Interviewer: The target is the phosphocarrier protein NPr from Planctomyces sp. SH-PL14: MSETMTLNRTVTVVNENGLHMIPCSLMVRLIKDFQGDVRLSNGQHEADCKSMFDLLQLAAAPGTTLSLTVTGEQAEIMAEQISRFFENGFKLES

The starting binder is a nanobody, numbered sequentially along its chain: QVQLVETGGGLVQPGGSLRLSCTASGFTISDDYVTWYRQAPGKQRELVAVIGPDGDDINYTDSVRGRFTISRDNTKNMVYLQMNSLKPEDTAVYYCNVADYDSWGQGTQVTVSS

Predicted structure:
Amino acid sequence: MSETMTLNRTVTVVNENGLHMIPCSLMVRLIKDFQGDVRLSNGQHEADCKSMFDLLQLAAAPGTTLSLTVTGEQAEIMAEQISRFFENGFKLES
Amino acid sequence: QVQLVETGGGLVQPGGSLRLSCTASGFTISDDYVTWYRQAPGKQRELVAVIGPDGDDINYTDSVRGRFTISRDNTKNMVYLQMNSLKPEDTAVYYCNVADYDSWGQGTQVTVSS
């Protein structure tokens, strides 16, 4: 029952310091074992979320809205995990 | 008590080489991503290179790829940036940063000029 899906969502940076080194490293850890592709875009640049460099290059400031694209098996679960990560201000549990 | 210190900068001619060092005291950097940034006068800080905790996940900004090499020696609690084939556009203050350390040090000045 495994199927590859592509999901698109909008996420917003809500923490005061934005997408800095700590959130980026946590996101890489969150995604590293996912058997698929995870992308974030600010409309001009697209980051591979398995790449620390790509995430840092986005330099997303507080209030920035990003397009999240998740492709793979269990993409819905991964997209939900990433969405919650953004919603919680890059904290693993509130 | 916790410090990141950048050293190794200087004045060099175009085509020259420098090796920058990032030294940590008061904490261990072996479990963290380490980055080098640079800032030219009047410009925003620019990401230059990144290295992961195991020496994996190495990447560079396009303008330095093939000329700069980031490396780490966790036994010495140090990270290095080897800069070869330096160009005037590389002139900047260079800073290292670590995920658990959110303050910026003084950096080390690199000046590439004939």

How does it sit?

Designer: All structures and outcomes here are computed predictions, not assay results. The nanobody covers a largely hydrophobic, helical patch. Its T35 in CDR1 and N97 in CDR3 rest against target M21, while Y33 in CDR1 meets target M52. In CDR2, V50 touches target M52 and F53, and N59 also meets F53. Framework residue L47 lies against target F53 and L56.

Interviewer: What happens with the binder mutations Y33->V, N59->Y and N97->I?

Designer: That design ranks far lower than the start. It has no reliable pose, so new contacts can't be assigned. Valine may be too short to replace the ring against target M52, but the residues meeting target F53 and M21 change too.

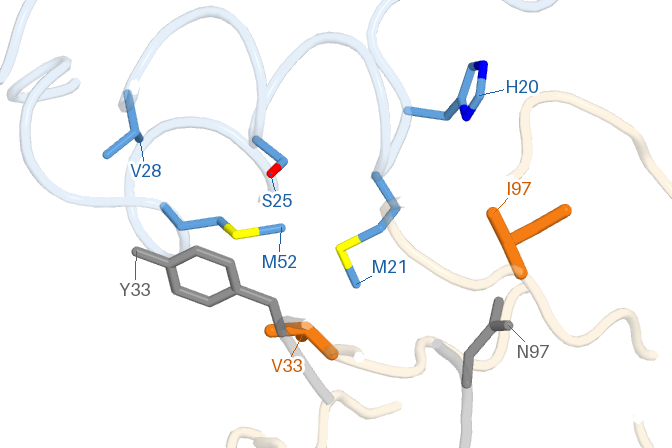
Y33->V and N97->I near target M21, S25 and M52, with old side chains in gray, new ones in orange and target residues in blue. Dashes in these pictures mark polar contacts in a single prediction; the text follows the consensus of the predictions, so the two can differ.

Interviewer: And Y33->D, T35->E and V50->L?

Designer: These are predicted to weaken binding greatly, and the placement becomes uncertain. Y33 and T35 lie against target methionines, and burying carboxylates there would probably be costly. That may mask any effect of leucine beside target F53.

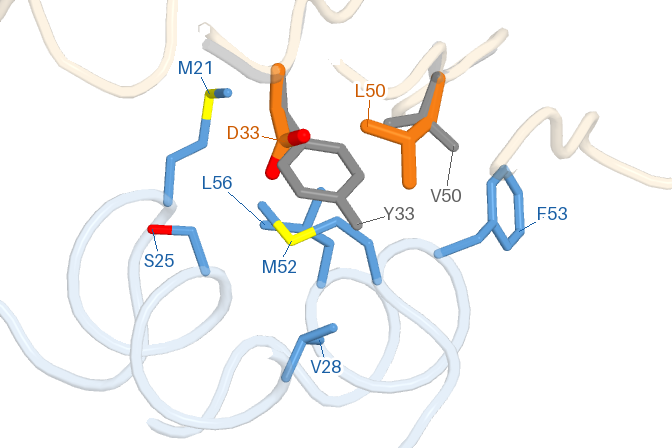
Y33->D and V50->L, overlaid on the earlier pose, near target M21, M52 and F53.

Interviewer: How about D31->S, T35->A, V50->P and A99->L?

Designer: The design comes out behind in the prediction. In CDR3, L99 presses against target M21, I22 and S25, which alanine only grazes. However, A35 hardly reaches target M21, P50 keeps F53 but loses M52, and S31 gives up a faint contact with target R29. Those losses may outweigh the new packing.

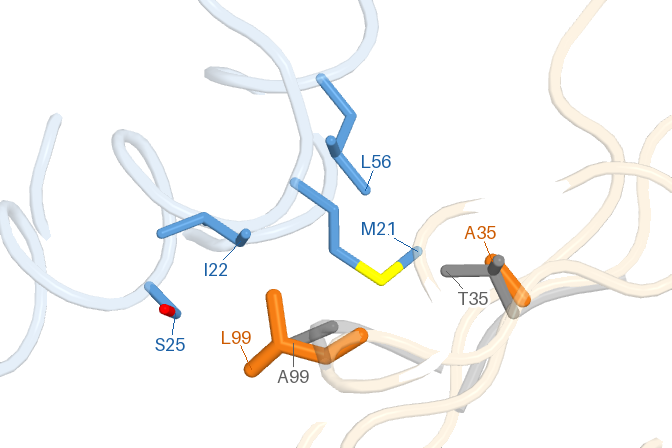
A99->L and T35->A near target M21, I22 and S25.

Interviewer: What about D31->E, Y33->H, T35->N and V50->A?

Designer: They are expected to reduce affinity sharply, and no clear binding arrangement emerges. Histidine is smaller and more polar than tyrosine, asparagine lacks threonine's methyl group, and alanine is shorter than valine. Together they plausibly remove nonpolar cover from target M21, M52 and F53.

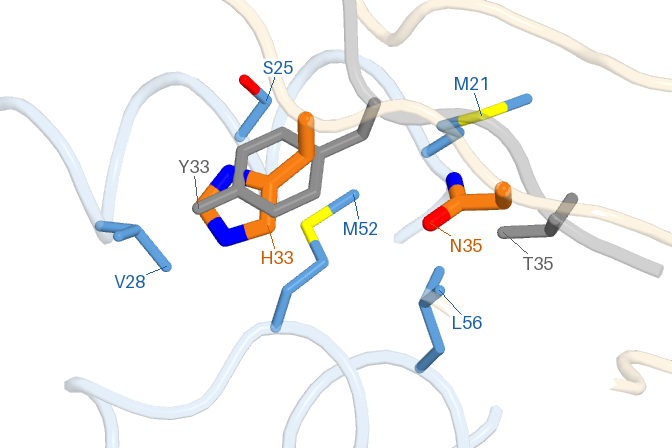
Y33->H and T35->N near target M21 and M52.

Interviewer: Suppose we take Y33->D, V50->W, N59->H and A99->V?

Designer: That combination is predicted to be very harmful. With no dependable pose, I can only infer that a charge suits target M52 poorly, and that tryptophan may crowd the space valine fills beside target M52 and F53.

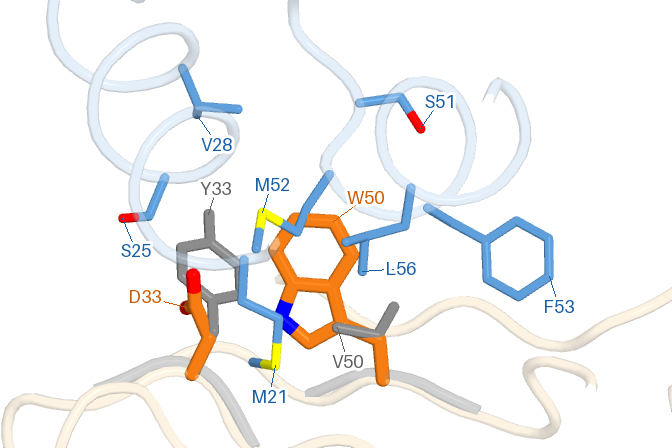
V50->W and Y33->D, overlaid on the earlier pose, near target M52 and F53.

Interviewer: And Y33->R, T35->S, N97->L and A99->G?

Designer: This ranks far below the start, with no settled position on the target. Arginine replaces the ring on target M52 with a flexible, charged chain, and both main partners of target M21 change. Any of these could contribute.

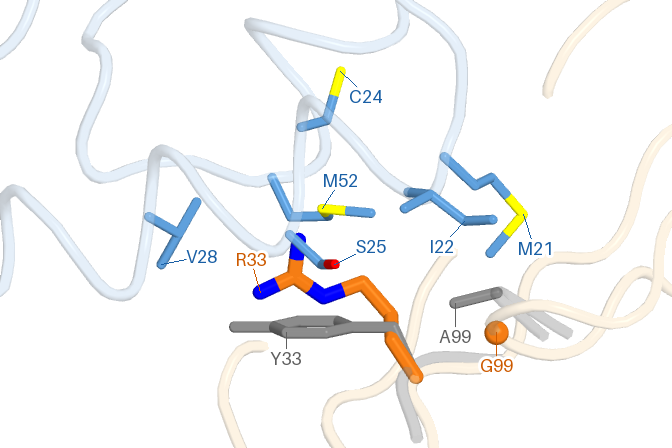
Y33->R and A99->G, overlaid on the earlier pose, near target M21, S25 and M52.

Interviewer: What do Y33->W, N59->T, N97->Y and V98->L do?

Designer: They come out far behind in the prediction, again without a trustworthy pose. Tyrosine might be too bulky where N97 meets target M21. But the residues against target M52 and F53 also change, as does V98, which skims M21, so the cause stays open.

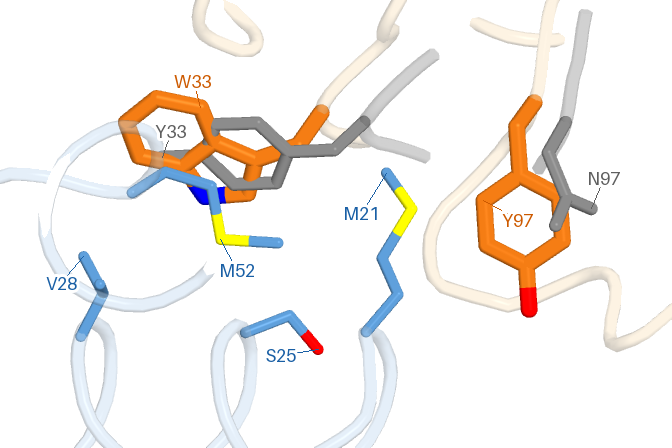
Y33->W and N97->Y near target M21, S25 and M52.

Interviewer: How about Y33->W, V34->G, G52->S and A99->G?

Designer: This design ranks higher and becomes the running best, carrying all four mutations forward. Tyrosine meets only target M52, whereas W33 also reaches M21 and S25, so its broader ring plausibly bridges the patch. G99 brushes target M21 and I22 but no longer S25. Binder positions 34 and 52 make no lasting contact before or after. Tryptophan is an attractive explanation, but it isn't isolated, and it appears in the previous design too.

In this pose, binder D100 in CDR3 nestles against target H20, M21 and I22, hydrogen bonding to H20 and to the backbone of the other two. Binder V50 and framework T61 both meet target F53, though V50 no longer rests on M52.

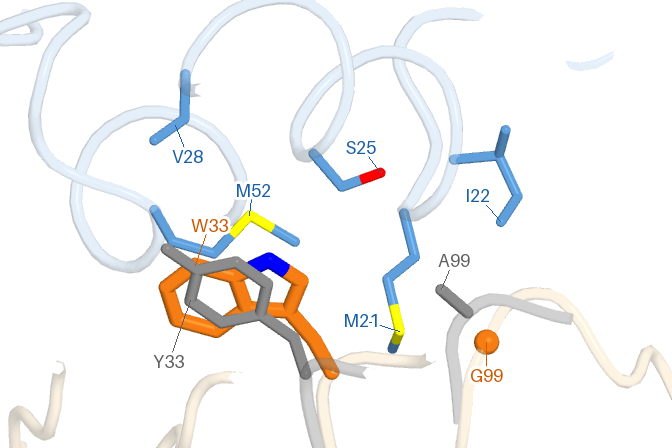
Y33->W and A99->G near target M21, I22, S25 and M52.

Interviewer: From there, what about W33->T, N59->D, V98->L and G99->A?

Designer: Binding is predicted to weaken greatly, and the pose is unresolved. Threonine probably cannot span target M21, S25 and M52 as tryptophan does, and D59 would put a charge beside the ring of target F53.

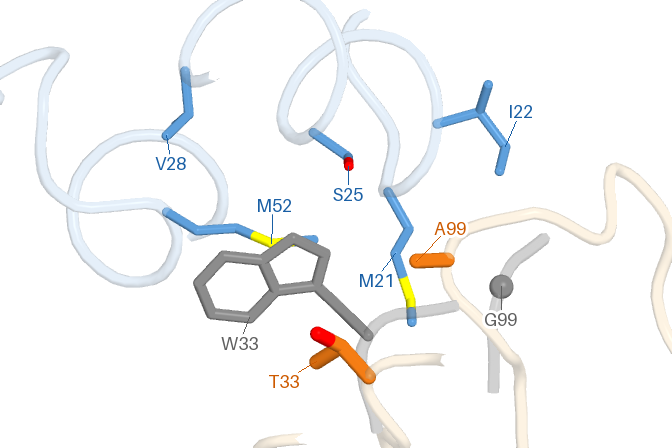
W33->T and G99->A near target M21, S25 and M52.

Interviewer: And D32->P, W33->R and D100->T?

Designer: The design falls far behind the running best in the prediction, with no convincing placement. D32 has no stable contact to lose, though proline could distort CDR1. The other mutations remove both the ring against target M52 and the carboxylate beside target H20.

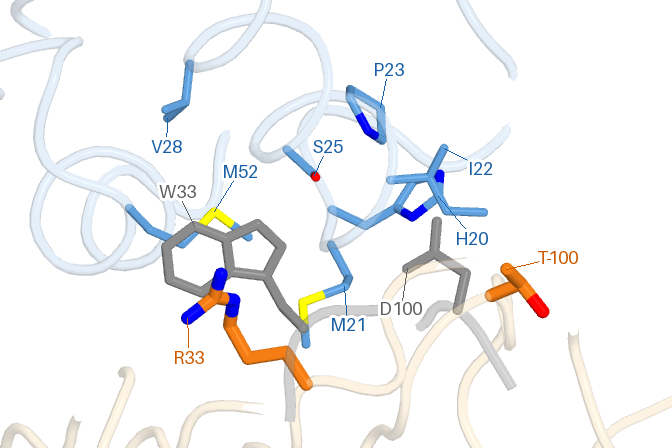
W33->R and D100->T near target H20, M21, I22 and M52.

Interviewer: What about T35->W, N59->M, V98->M and D100->N?

Designer: Expect much reduced affinity. The pose is uncertain even with W33 present. Tryptophan may not fit where T35 meets target M21, and asparagine keeps aspartate's shape but loses its charge. The methionines facing target F53 and M21 can't be judged separately.

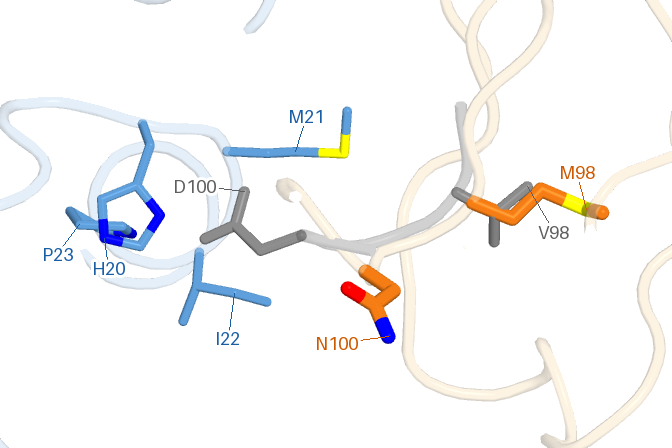
D100->N and V98->M, overlaid on the earlier pose, near target H20, M21 and I22.

Interviewer: How do W33->Y, V50->T, N59->G and D100->S fare?

Designer: They rank lower than the running best. Y33 holds target M52 but lets go of M21 and S25. T50 still meets target F53, which G59 scarcely touches. S100 loses aspartate's hydrogen bonds and packing. Binder D57 gains a hydrogen bond to the backbone of target M52, apparently too little to compensate.

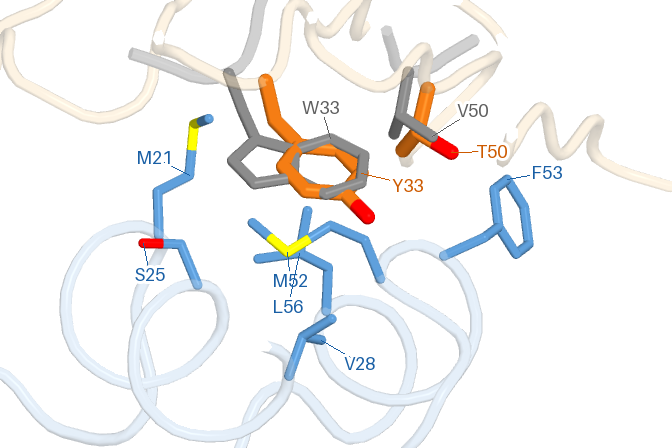
W33->Y and V50->T near target M21, S25, M52 and F53.

Interviewer: And W33->F, V50->L and G99->L?

Designer: These are predicted to be harmful. Like tyrosine, F33 reaches only target M52. L50 adds target M52 to its contact with F53, and L99 sits more firmly on target M21 and I22, but binder T61 loses F53. Extra bulk elsewhere doesn't seem to replace tryptophan's reach.

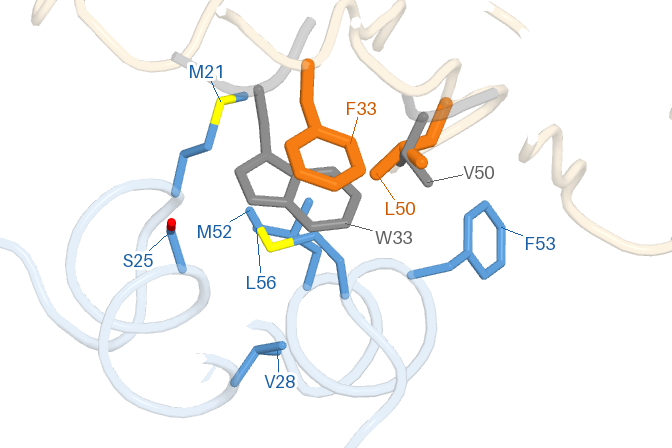
W33->F and V50->L near target M21, S25, M52 and F53.

Interviewer: What about D32->Y, V98->I and D102->G?

Designer: They are predicted to strengthen binding, and all three pass into the new running best. In CDR1, Y32 lies against target I22, where aspartate has no steady partner. I98 only skims target M21, as valine does, and binder position 102 still has no persistent contact. A ring covering isoleucine is the likeliest explanation, though removing two negative charges could also matter. W33 now rests mainly on target S25 and M52.

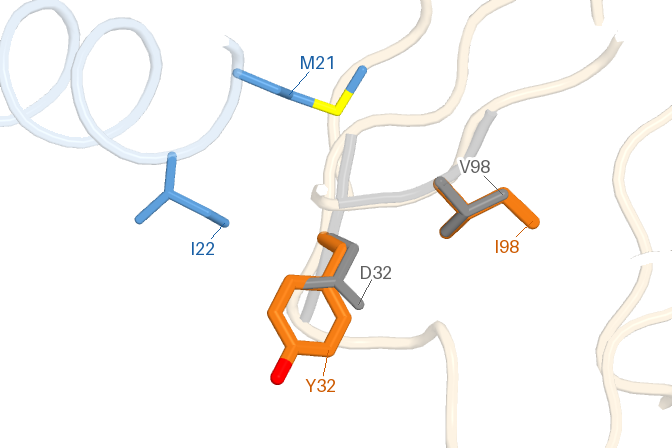
D32->Y and V98->I near target M21 and I22.

Interviewer: Then how about T35->I, N97->V, I98->P and D100->N?

Designer: The design comes out behind in the prediction. I35 adds target L56 to M21, V97 keeps M21, and P98 still grazes it. But N100 loses the hydrogen bonds and only brushes M21, while binder Y32 comes off target I22. Target M21 and I22 begin a helix, where exposed backbone NH groups would plausibly favor a carboxylate over a neutral amide.

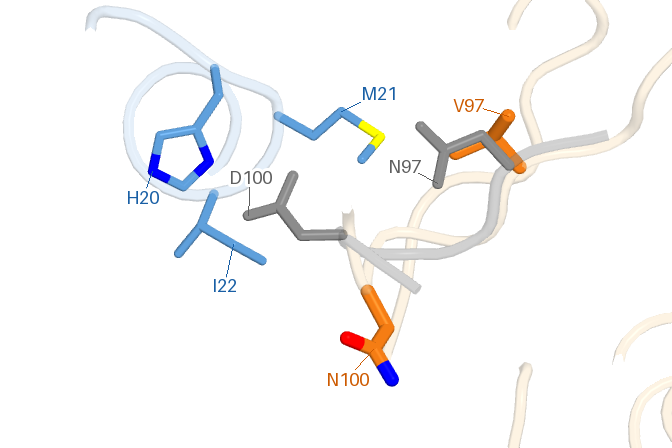
D100->N and N97->V near target H20, M21 and I22.

Interviewer: And W33->L, V50->A, N97->V and D100->F?

Designer: That ranks far lower, with no credible pose. Phenylalanine's side chain cannot make aspartate's hydrogen bonds around target H20. Leucine and alanine also offer less surface to target M52 and F53, so several contacts probably suffer together.

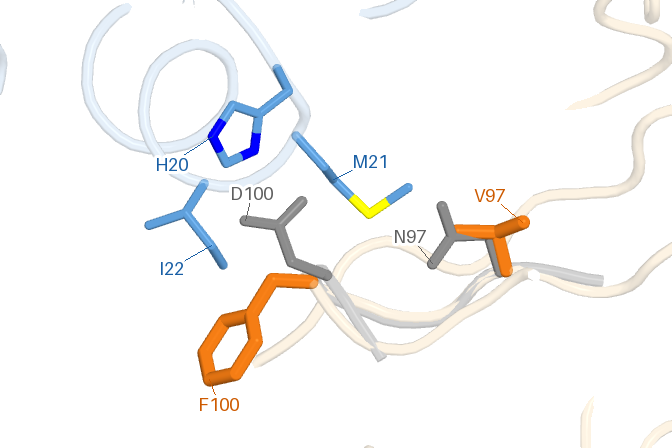
D100->F and N97->V, overlaid on the earlier pose, near target H20, M21 and I22.

Interviewer: Which design is best overall?

Designer: The one carrying D32->Y, Y33->W, V34->G, G52->S, V98->I, A99->G and D102->G. It ranks far higher than the start, and its predicted interface is moderately confident.

Its sequence is: QVQLVETGGGLVQPGGSLRLSCTASGFTISDYWGTWYRQAPGKQRELVAVISPDGDDINYTDSVRGRFTISRDNTKNMVYLQMNSLKPEDTAVYYCNIGDYGSWGQGTQVTVSS

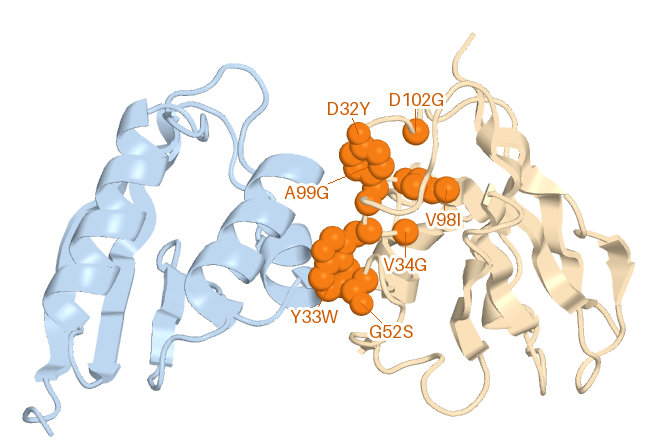
The whole final complex, with the target in pale blue, the binder in pale orange and side chains that differ from the start as orange spheres.

Interviewer: So what does this target want from a binder?

Designer: The predictions favor aromatic cover beside a polar anchor. On the binder, that means tryptophan at 33 against target S25 and M52, tyrosine at 32 against target I22, and aspartate at 100 hydrogen bonding to target H20 and the backbone of M21 and I22. Modestly sized T35 and N97 meet target M21. Binder L47, V50, N59 and T61 surround target F53, with L47 also reaching L56 and Q57.

They disfavor small or charged residues at 33, replacing D100, and large rings at 35, 50 or 97. Adding hydrophobic contact is not enough when existing contacts are lost. Because the mutations always come in groups, these preferences remain inferences about each position.